# An antibody Fv against a ComEA family protein

A methionine sits on a helix of the target, a ComEA family DNA-binding protein from Thomasclavelia, offering a hydrophobic side chain between a nearby glutamate and lysine. Here we follow an antibody Fv modelled against that surface. All structures and binding outcomes below are predictions, with no measured affinities behind them.

Target sequence, possibly one domain of the protein: MQLPEGENLISLNNASKEQLMTIKGIGDKTADKIIEYRQKQRFNMIEDIKNISGIGDKTYLRIRSLLCL

Starting Fv: VH: QVQLQESGPGLVKPSETLSLTCTVSGYSISGFYYWNWIRQPFGKGLEWMGYIEFDGDTTFNPSLKNRVTISRDTSKNQFSLKLSSVTAADTAVYYCARSLLAGAKLYWGQGTTVTVSS VL: DIQMTQSPSSLSASVGDRVTITCRASQDISSLLNWYQQKPGKAPKLLIYYASKLQSGVPSRFSGSGSGTDYTFTISSLQPEDIATYFCQQLYNHQSTFGGGTKLEIK

Modelled complex:
């Protein structure tokens, strides 16, 4: 099975706050922290999202398949 | 492309359990999507009933939580709704729908009418 | 829980008119709001997502705007095929809440 061609994972470096918040486990405050983080430095790997407070190992494993850089 | 089709009895007696199945084709229900049930009483607004996630977790509308069960059969690529203790107020068109993980979009099935009557 | 208030509940307008429908959320929903069109006997069809983005294949006479708690859906020049009921949907809390709908008729 594949996603249709136009379906995209959510980009850590480029997604809007609204797009980030569609991910269960990423709320308003966490989305703000992600945006603040990428303004100072880009995410270089998906695992870097764990540097965001409020995203622990359990949350990361649940959501990592939804993310791209 | 991805197709959703509701099936089940069109008539259910009061106090019994309404049971519907959504057959999905063109995509695995274990993929990325949320698999929703939504209903609409005739001439009224839409009411989201709940969803089952691609990993099997469920979330239900709090107003219906004690009566709603959503389950899946991955081998048949189907997900199902059970609504217990029905009354005439549960008469509605019932839709299954998928929502995108990358967006807030609902993509709807055909709808099936269920009438609750003696 | 988030409540959505949609107005008006019904609307009658002439072909060519500009039509405006509003949804107000009980709290800030950060533009996590969609608009759907539902024709009689049919499933709803997505028109607008993330408050303002036009779904592929949807005519440009449809648009959406707003932020925070107040959201507006507009048909710039009403066409006969636009007879339908229109609904907003919020998804800020990952549980869909629909507005009560606006039944649009051609006068």

Numbering runs sequentially along each chain rather than by an antibody scheme. Binder residues are marked HC or LC for the heavy or light chain, and unmarked residues are the target's. Initially, the LC lies over Glu18, Gln19, Met21 and Thr22, the HC reaches Arg62, Ser65 and Leu66, and both meet Lys24. Each design is made from the current lead and compared with it.

## The Glu18 helix and Lys24

The first design changes HC glycine 103 to glutamine, LC serine 31 to arginine and LC tyrosine 50 to phenylalanine. The glycine grazes Thr22, the serine rests on Glu18, and the tyrosine covers Gln19 and Thr22. Together the edits are expected to enhance affinity, and this becomes the current lead. LC Arg31 forms a salt bridge with Glu18, LC Phe50 extends its packing to that glutamate, and LC His94 gains contact with Ile23. HC Gln103 has no steady partner, so better engagement of Glu18 is a likely explanation.

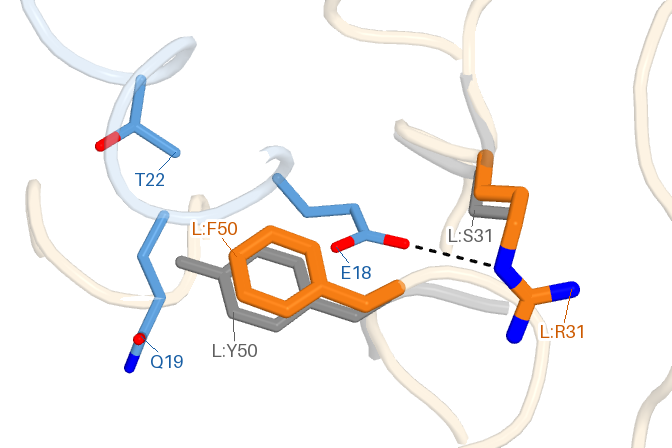
LC tyrosine 50 to phenylalanine and serine 31 to arginine, with old side chains gray, new ones orange, and target Glu18, Gln19 and Thr22 blue. Only one of the repeated predictions is pictured each time, with dashes for its possible hydrogen bonds; the text counts only contacts that most of the models share.

Next come HC phenylalanine 54 to glutamate, HC threonine 59 to aspartate, LC phenylalanine 50 to histidine and LC histidine 94 to serine. HC Phe54 brushes Arg62 and Ser65, HC Thr59 hydrogen-bonds to Lys24, LC Phe50 covers the Glu18 helix, and LC His94 hydrogen-bonds to the backbone of Met21 and Ile23. By the model, binding is far less likely. No reliable pose emerges; lost ring packing and hydrogen bonds may both contribute.

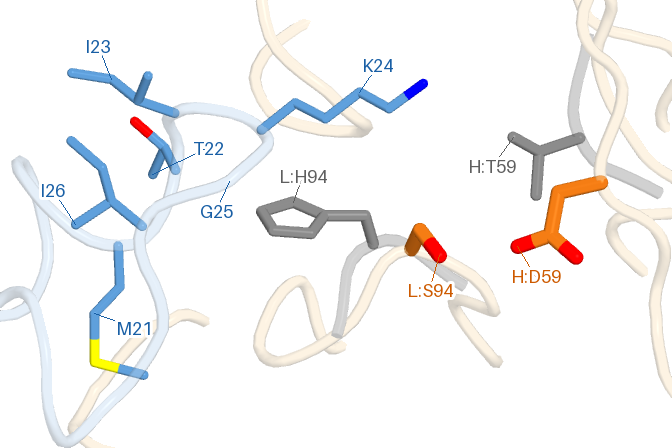
LC histidine 94 to serine and HC threonine 59 to aspartate, beside target Met21 through Ile26.

Another design takes HC aspartate 57 to lysine, HC leucine 101 to alanine and LC serine 30 to valine. The aspartate just reaches Arg62, the leucine lies against Ile10 and Leu66, and the serine touches Met21 and hydrogen-bonds to Asp28. Affinity is expected to fall. HC Lys57 puts positive charge near Lys24, HC Ala101 scarcely reaches Leu66, and LC Val30 loses the Asp28 bond, any of which could matter.

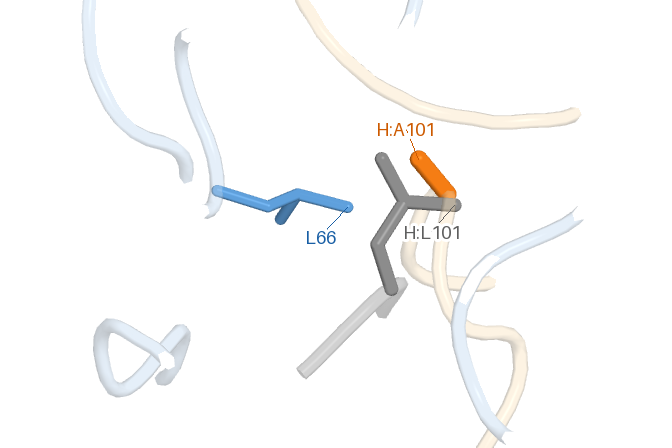
HC leucine 101 to alanine near target Leu66, with the old binder laid onto the new pose.

The following edits are HC tyrosine 51 to valine, HC arginine 98 to lysine and LC leucine 32 to phenylalanine. The tyrosine skims Lys24, the arginine pairs with Glu7, and the leucine nestles against Glu18 and Met21. The model finds this design much less likely to bind and cannot place it confidently. Perhaps phenylalanine crowds the helix, though the HC edits could equally disturb the loops.

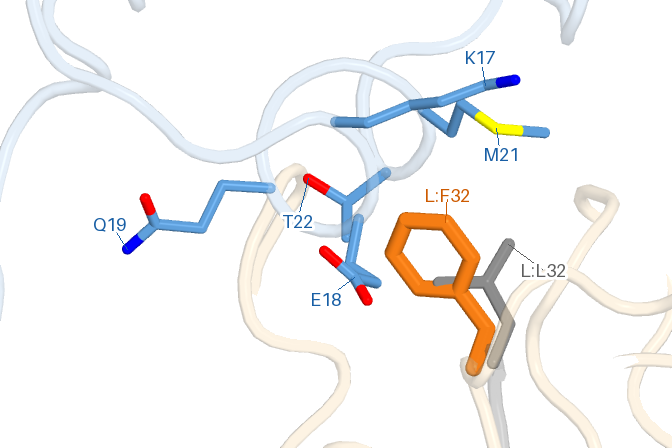
LC leucine 32 to phenylalanine, overlaid on the earlier pose near target Glu18, Met21 and Thr22.

## Arg62, Leu66 and the HC loops

Now we change HC phenylalanine 32 to asparagine, HC aspartate 55 to leucine and HC leucine 100 to aspartate. The phenylalanine contacts Met1, Leu3, Leu9, Ser65 and Leu66, the aspartate grazes Arg62, and the leucine touches Glu7. This design is more likely to bind, by the model, and all three edits carry forward. HC Asn32 keeps Leu66 and hydrogen-bonds through its backbone to Asn8, which HC Asp100 only brushes. HC Leu55 packs against Arg62, plausibly because arginine offers nonpolar surface as well as charge.

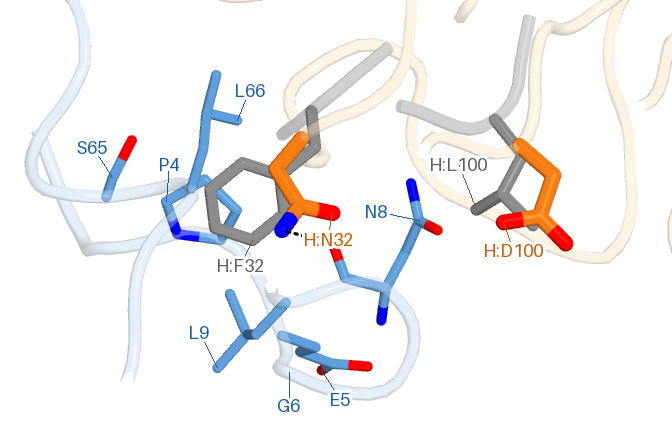
HC phenylalanine 32 to asparagine and leucine 100 to aspartate, near target Asn8, Ser65 and Leu66.

The next design combines HC phenylalanine 54 to tyrosine, LC serine 30 to tyrosine and LC glutamine 95 to threonine. The phenylalanine now rests on Leu66, the serine meets Met21 and Asp28, and the glutamine has no steady contact. Expected affinity is about unchanged, so the current lead stays. HC Tyr54 hydrogen-bonds to the Arg62 backbone and LC Tyr30 covers Met21 and Asp28, but lost hydrogen bonds to Asp28 and the Met21 backbone may offset this.

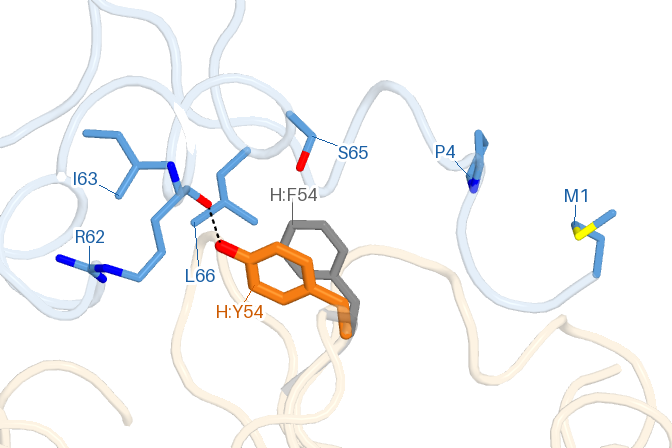
HC phenylalanine 54 to tyrosine beside target Arg62, Ser65 and Leu66.

Then come HC glycine 31 to alanine, HC aspartate 57 to serine and HC threonine 59 to valine. The glycine has no regular partner, the aspartate now forms a salt bridge with Arg62, and the threonine hydrogen-bonds to Lys24. These edits are expected to reduce affinity sharply. The pose is uncertain, but removing polar partners from both basic residues is a plausible cause.

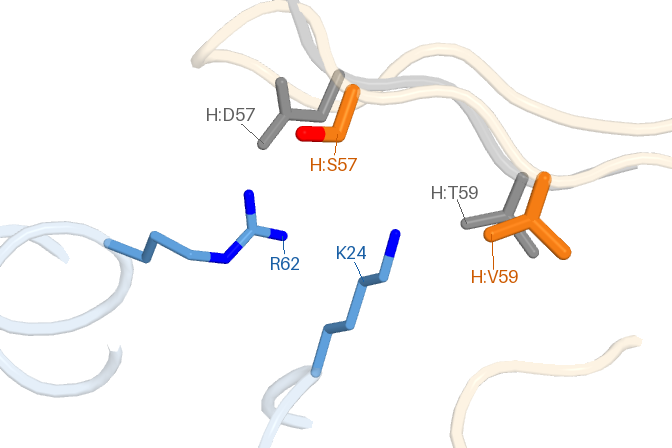
HC aspartate 57 to serine and threonine 59 to valine, overlaid on the earlier pose near target Lys24 and Arg62.

Another combination is HC phenylalanine 54 to tyrosine, HC aspartate 57 to arginine and HC leucine 101 to serine. The first two contact Leu66 and Arg62 respectively, while the leucine packs against Asn8, Ile10 and Leu66. Binding becomes far less likely in the model, with no dependable pose. Since the tyrosine was tolerated before, suspicion falls on charge repulsion near Arg62 and the loss of leucine's packing.

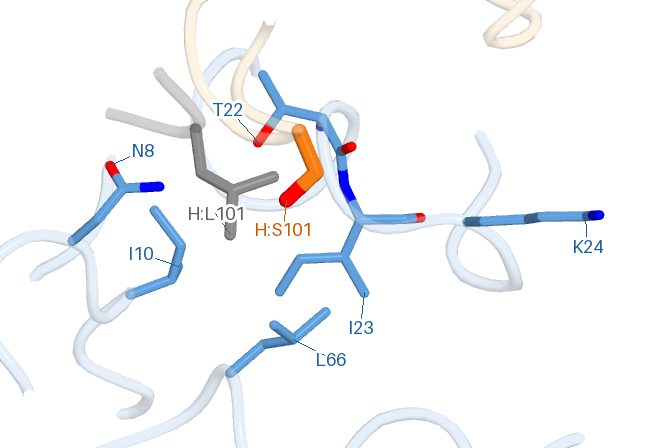
HC leucine 101 to serine, overlaid on the earlier pose near target Asn8, Ile10, Thr22 and Leu66.

HC phenylalanine 54 to tyrosine and LC serine 30 to tyrosine return, alongside HC glutamate 53 to aspartate and LC leucine 91 to phenylalanine. The old phenylalanine meets Leu66 and the serine Met21 and Asp28; the glutamate bridges Lys24 and Arg62, and the leucine has no steady contact. The set is expected to enhance affinity and becomes the current lead. Both tyrosines repeat their earlier contacts, with HC Tyr54 also keeping Leu66. HC Asp53 loses both salt bridges and LC Phe91 merely grazes Thr22, so the contacts do not readily explain the gain.

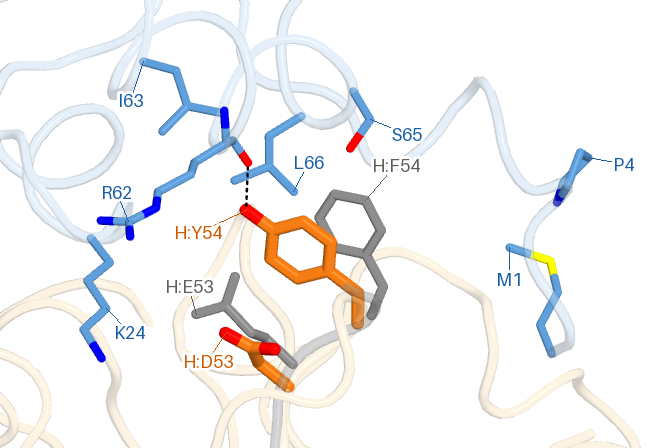
HC phenylalanine 54 to tyrosine and glutamate 53 to aspartate, near target Lys24, Arg62 and Leu66.

## Around Asn8 and Ile10

The next design changes HC glycine 26 to serine, HC tyrosine 27 to asparagine and HC asparagine 32 to aspartate. The glycine makes no lasting contact and the tyrosine skims Glu5, while HC Asn32 engages Asn8, Ser65 and Leu66. By the model, it is about as likely to bind, and the edits are not kept. The pose shifts and HC Asp32 makes only glancing contacts. New interactions, HC Tyr51 with Lys24 and HC Asp57 with Lys58, may compensate.

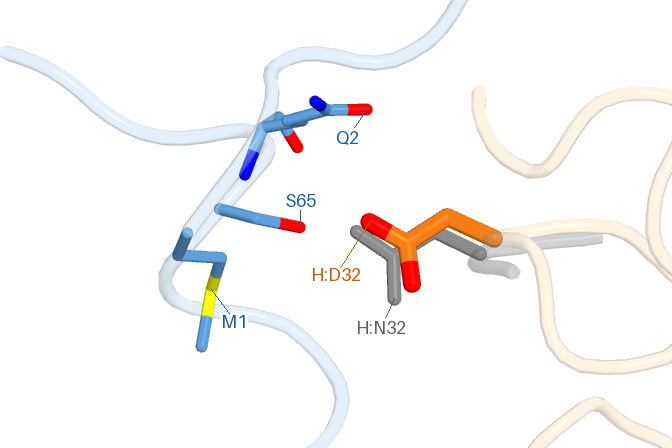
HC asparagine 32 to aspartate near target Met1, Gln2 and Ser65, with the old binder laid onto the new pose.

Now take HC serine 30 to threonine, HC leucine 55 to aspartate, HC leucine 101 to tyrosine and LC glutamine 95 to threonine. Only the leucines have steady contacts, HC Leu55 with Arg62 and HC Leu101 with Thr22 and Leu66. A large drop in affinity is expected. HC Asp55 hardly reaches Arg62, and HC Tyr101 packs against Ile10, Thr22 and Leu66 but loses the backbone hydrogen bond to Thr22. The larger ring may seat the loop less well.

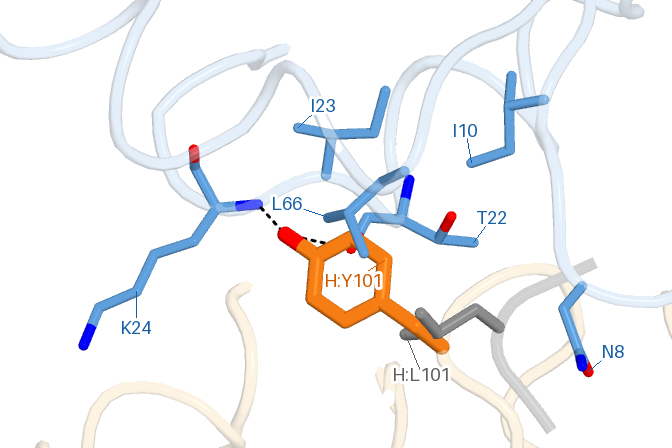
HC leucine 101 to tyrosine among target Ile10, Thr22 and Leu66.

## The LC face around Met21

Here the edits are HC tyrosine 33 to histidine, LC tyrosine 30 to serine, LC phenylalanine 50 to tyrosine and LC histidine 94 to phenylalanine. HC Tyr33 touches Asn8, LC Tyr30 covers Met21 and Asp28, LC Phe50 lies on the Glu18 helix, and LC His94 now hydrogen-bonds to the Lys24 backbone. The model makes binding much less likely and settles on no pose. Phenylalanine cannot replace histidine's hydrogen bond, one possible cause among several.

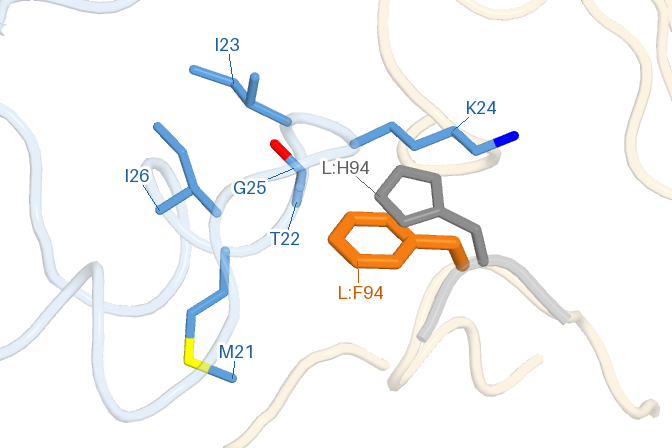
LC histidine 94 to phenylalanine beside target Met21 through Ile26.

Another design changes HC leucine 55 to tyrosine, LC arginine 31 to leucine and LC histidine 94 to asparagine. The old residues contact Arg62, Glu18 and Thr22 through Lys24, respectively. Expected affinity falls steeply, and no convincing pose remains. Leucine cannot form the Glu18 salt bridge, and asparagine may not reproduce histidine's packing.

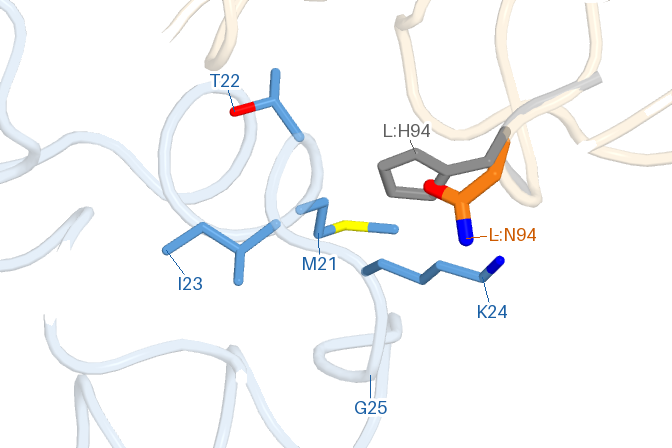
LC histidine 94 to asparagine, overlaid on the earlier pose near target Met21 through Gly25.

Next are HC tyrosine 34 to arginine, LC leucine 32 to valine and LC phenylalanine 50 to alanine. The tyrosine brushes Thr22, while the LC pair covers Glu18, Gln19, Met21 and Thr22. This design is far less likely to bind, by the model. Its placement is unresolved, but shrinking both LC side chains probably strips packing from the helix.

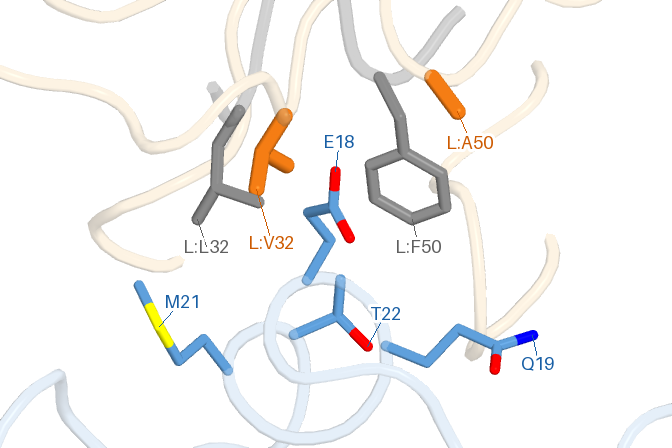
LC phenylalanine 50 to alanine and leucine 32 to valine, against target Glu18, Gln19, Met21 and Thr22.

We then have HC leucine 55 to tyrosine, LC tyrosine 30 to alanine and LC phenylalanine 50 to asparagine. The leucine leans on Arg62, the tyrosine on Met21 and Asp28, and the phenylalanine on the Glu18 helix. The edits are expected to reduce affinity greatly. Without a trustworthy pose, the loss of two LC rings is only a likely explanation.

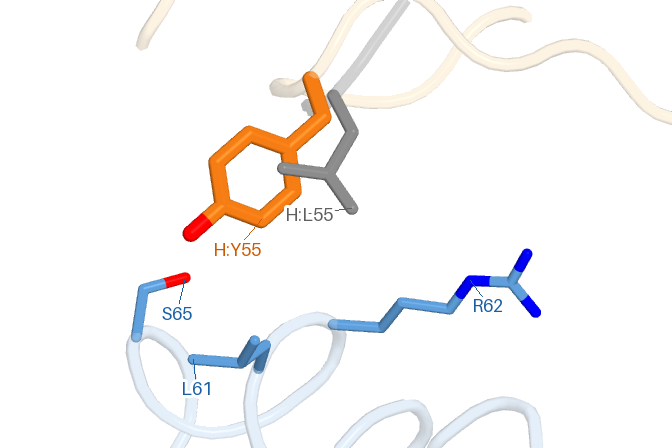
HC leucine 55 to tyrosine, overlaid on the earlier pose near target Leu61, Arg62 and Ser65.

## Glu18 and the third HC loop

The next design takes HC serine 99 to isoleucine, LC arginine 31 to serine and LC phenylalanine 50 to tyrosine. HC Ser99 has no steady partner, and both LC residues contact Glu18. By the model, binding is less likely. LC Tyr50 keeps the ring's contacts and HC Ile99 adds none, while LC Ser31 barely reaches Glu18, pointing to the lost salt bridge.

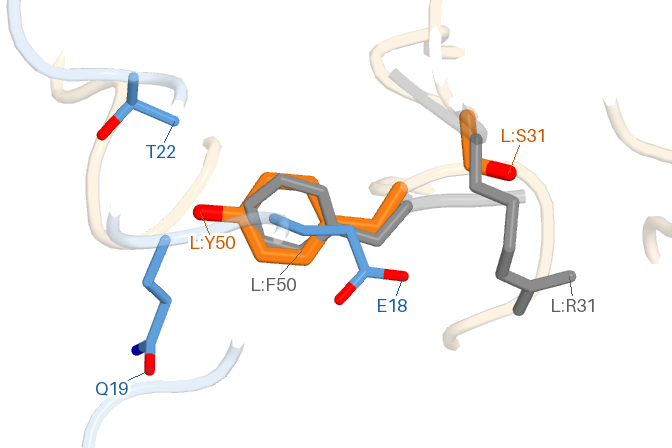
LC phenylalanine 50 to tyrosine and arginine 31 to serine, beside target Glu18, Gln19 and Thr22.

Another set is HC aspartate 100 to arginine, HC leucine 101 to tyrosine, LC phenylalanine 50 to tyrosine and LC histidine 94 to phenylalanine. The aspartate grazes Asn8, the leucine meets Thr22 and Leu66, and the LC pair contacts the stretch from Glu18 to Lys24. Affinity is expected to be much lower. In a shifted pose, HC Arg100 reaches Glu7, but LC Tyr50 leaves Glu18, and HC Tyr101 and LC Phe94 lack the hydrogen bonds to Thr22 and Lys24. Those losses probably outweigh the new contacts.

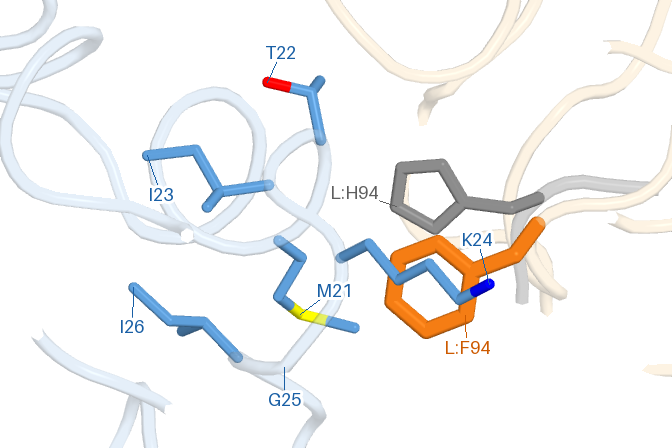
LC histidine 94 to phenylalanine near target Thr22, Ile23 and Lys24.

Now consider HC leucine 55 to aspartate, HC aspartate 100 to arginine and LC arginine 31 to serine. The leucine rests on Arg62, the aspartate skims Asn8, and the arginine pairs with Glu18. The model rates binding far less likely. The pose shifts, and although HC Asp55 gains salt bridges with Lys24 and Arg62, LC Ser31 leaves Glu18 and HC Tyr54 loses Arg62 and Leu66. The new charge pairs apparently cannot make up for that.

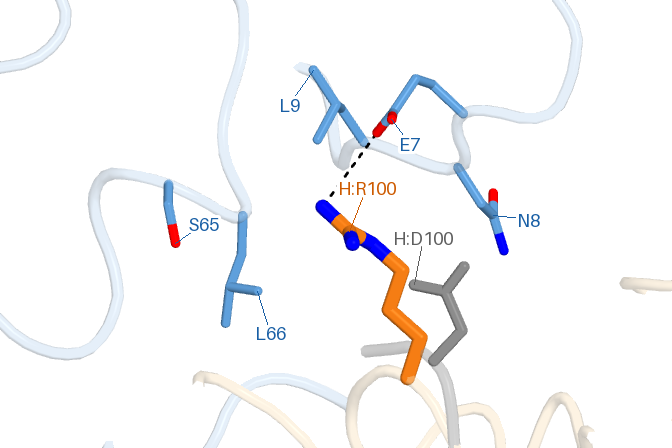
HC aspartate 100 to arginine near target Glu7, Ser65 and Leu66, with the old binder laid onto the new pose.

## The whole interface

The best design is the lead that introduced HC Asp53, HC Tyr54, LC Tyr30 and LC Phe91. It inherits HC Asn32, HC Leu55, HC Asp100, HC Gln103, LC Arg31 and LC Phe50. By the model it is far more likely to bind than the starting Fv, though its interface is predicted with only moderate confidence.

Final Fv: VH: QVQLQESGPGLVKPSETLSLTCTVSGYSISGNYYWNWIRQPFGKGLEWMGYIDYLGDTTFNPSLKNRVTISRDTSKNQFSLKLSSVTAADTAVYYCARSDLAQAKLYWGQGTTVTVSS VL: DIQMTQSPSSLSASVGDRVTITCRASQDIYRLLNWYQQKPGKAPKLLIYFASKLQSGVPSRFSGSGSGTDYTFTISSLQPEDIATYFCQQFYNHQSTFGGGTKLEIK

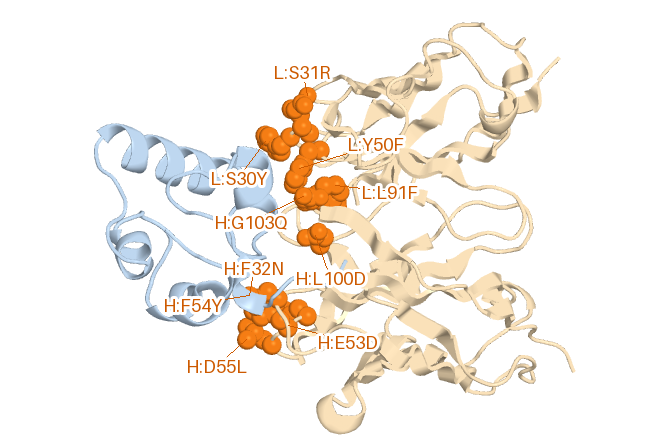
The final complex, with the target pale blue, the binder pale orange, and side chains that differ from the start as orange spheres.

Because edits always come in groups, preferences at single positions are inferences. Around Glu18 and Met21, the predictions favor a positive partner at LC Arg31, supported by aromatic and aliphatic packing from LC Tyr30, LC Leu32, LC Phe50 and the unvaried LC Tyr92. Near Lys24 they favor side chains that can hydrogen-bond, as LC His94 and HC Thr59 do. At Arg62 and Leu66 they favor leucine-sized packing from HC Leu55 and HC Leu101, with HC Tyr54 and HC Asn32 bonding to the target's backbone.

The predictions argue against positive charge at HC position 57, much smaller or larger residues at HC position 101, shrinking the LC side chains over the helix, and replacing LC Arg31 or LC His94. Overall, they favor keeping the Glu18 salt bridge, close packing and backbone hydrogen bonds over simply adding acids opposite Lys24 and Arg62.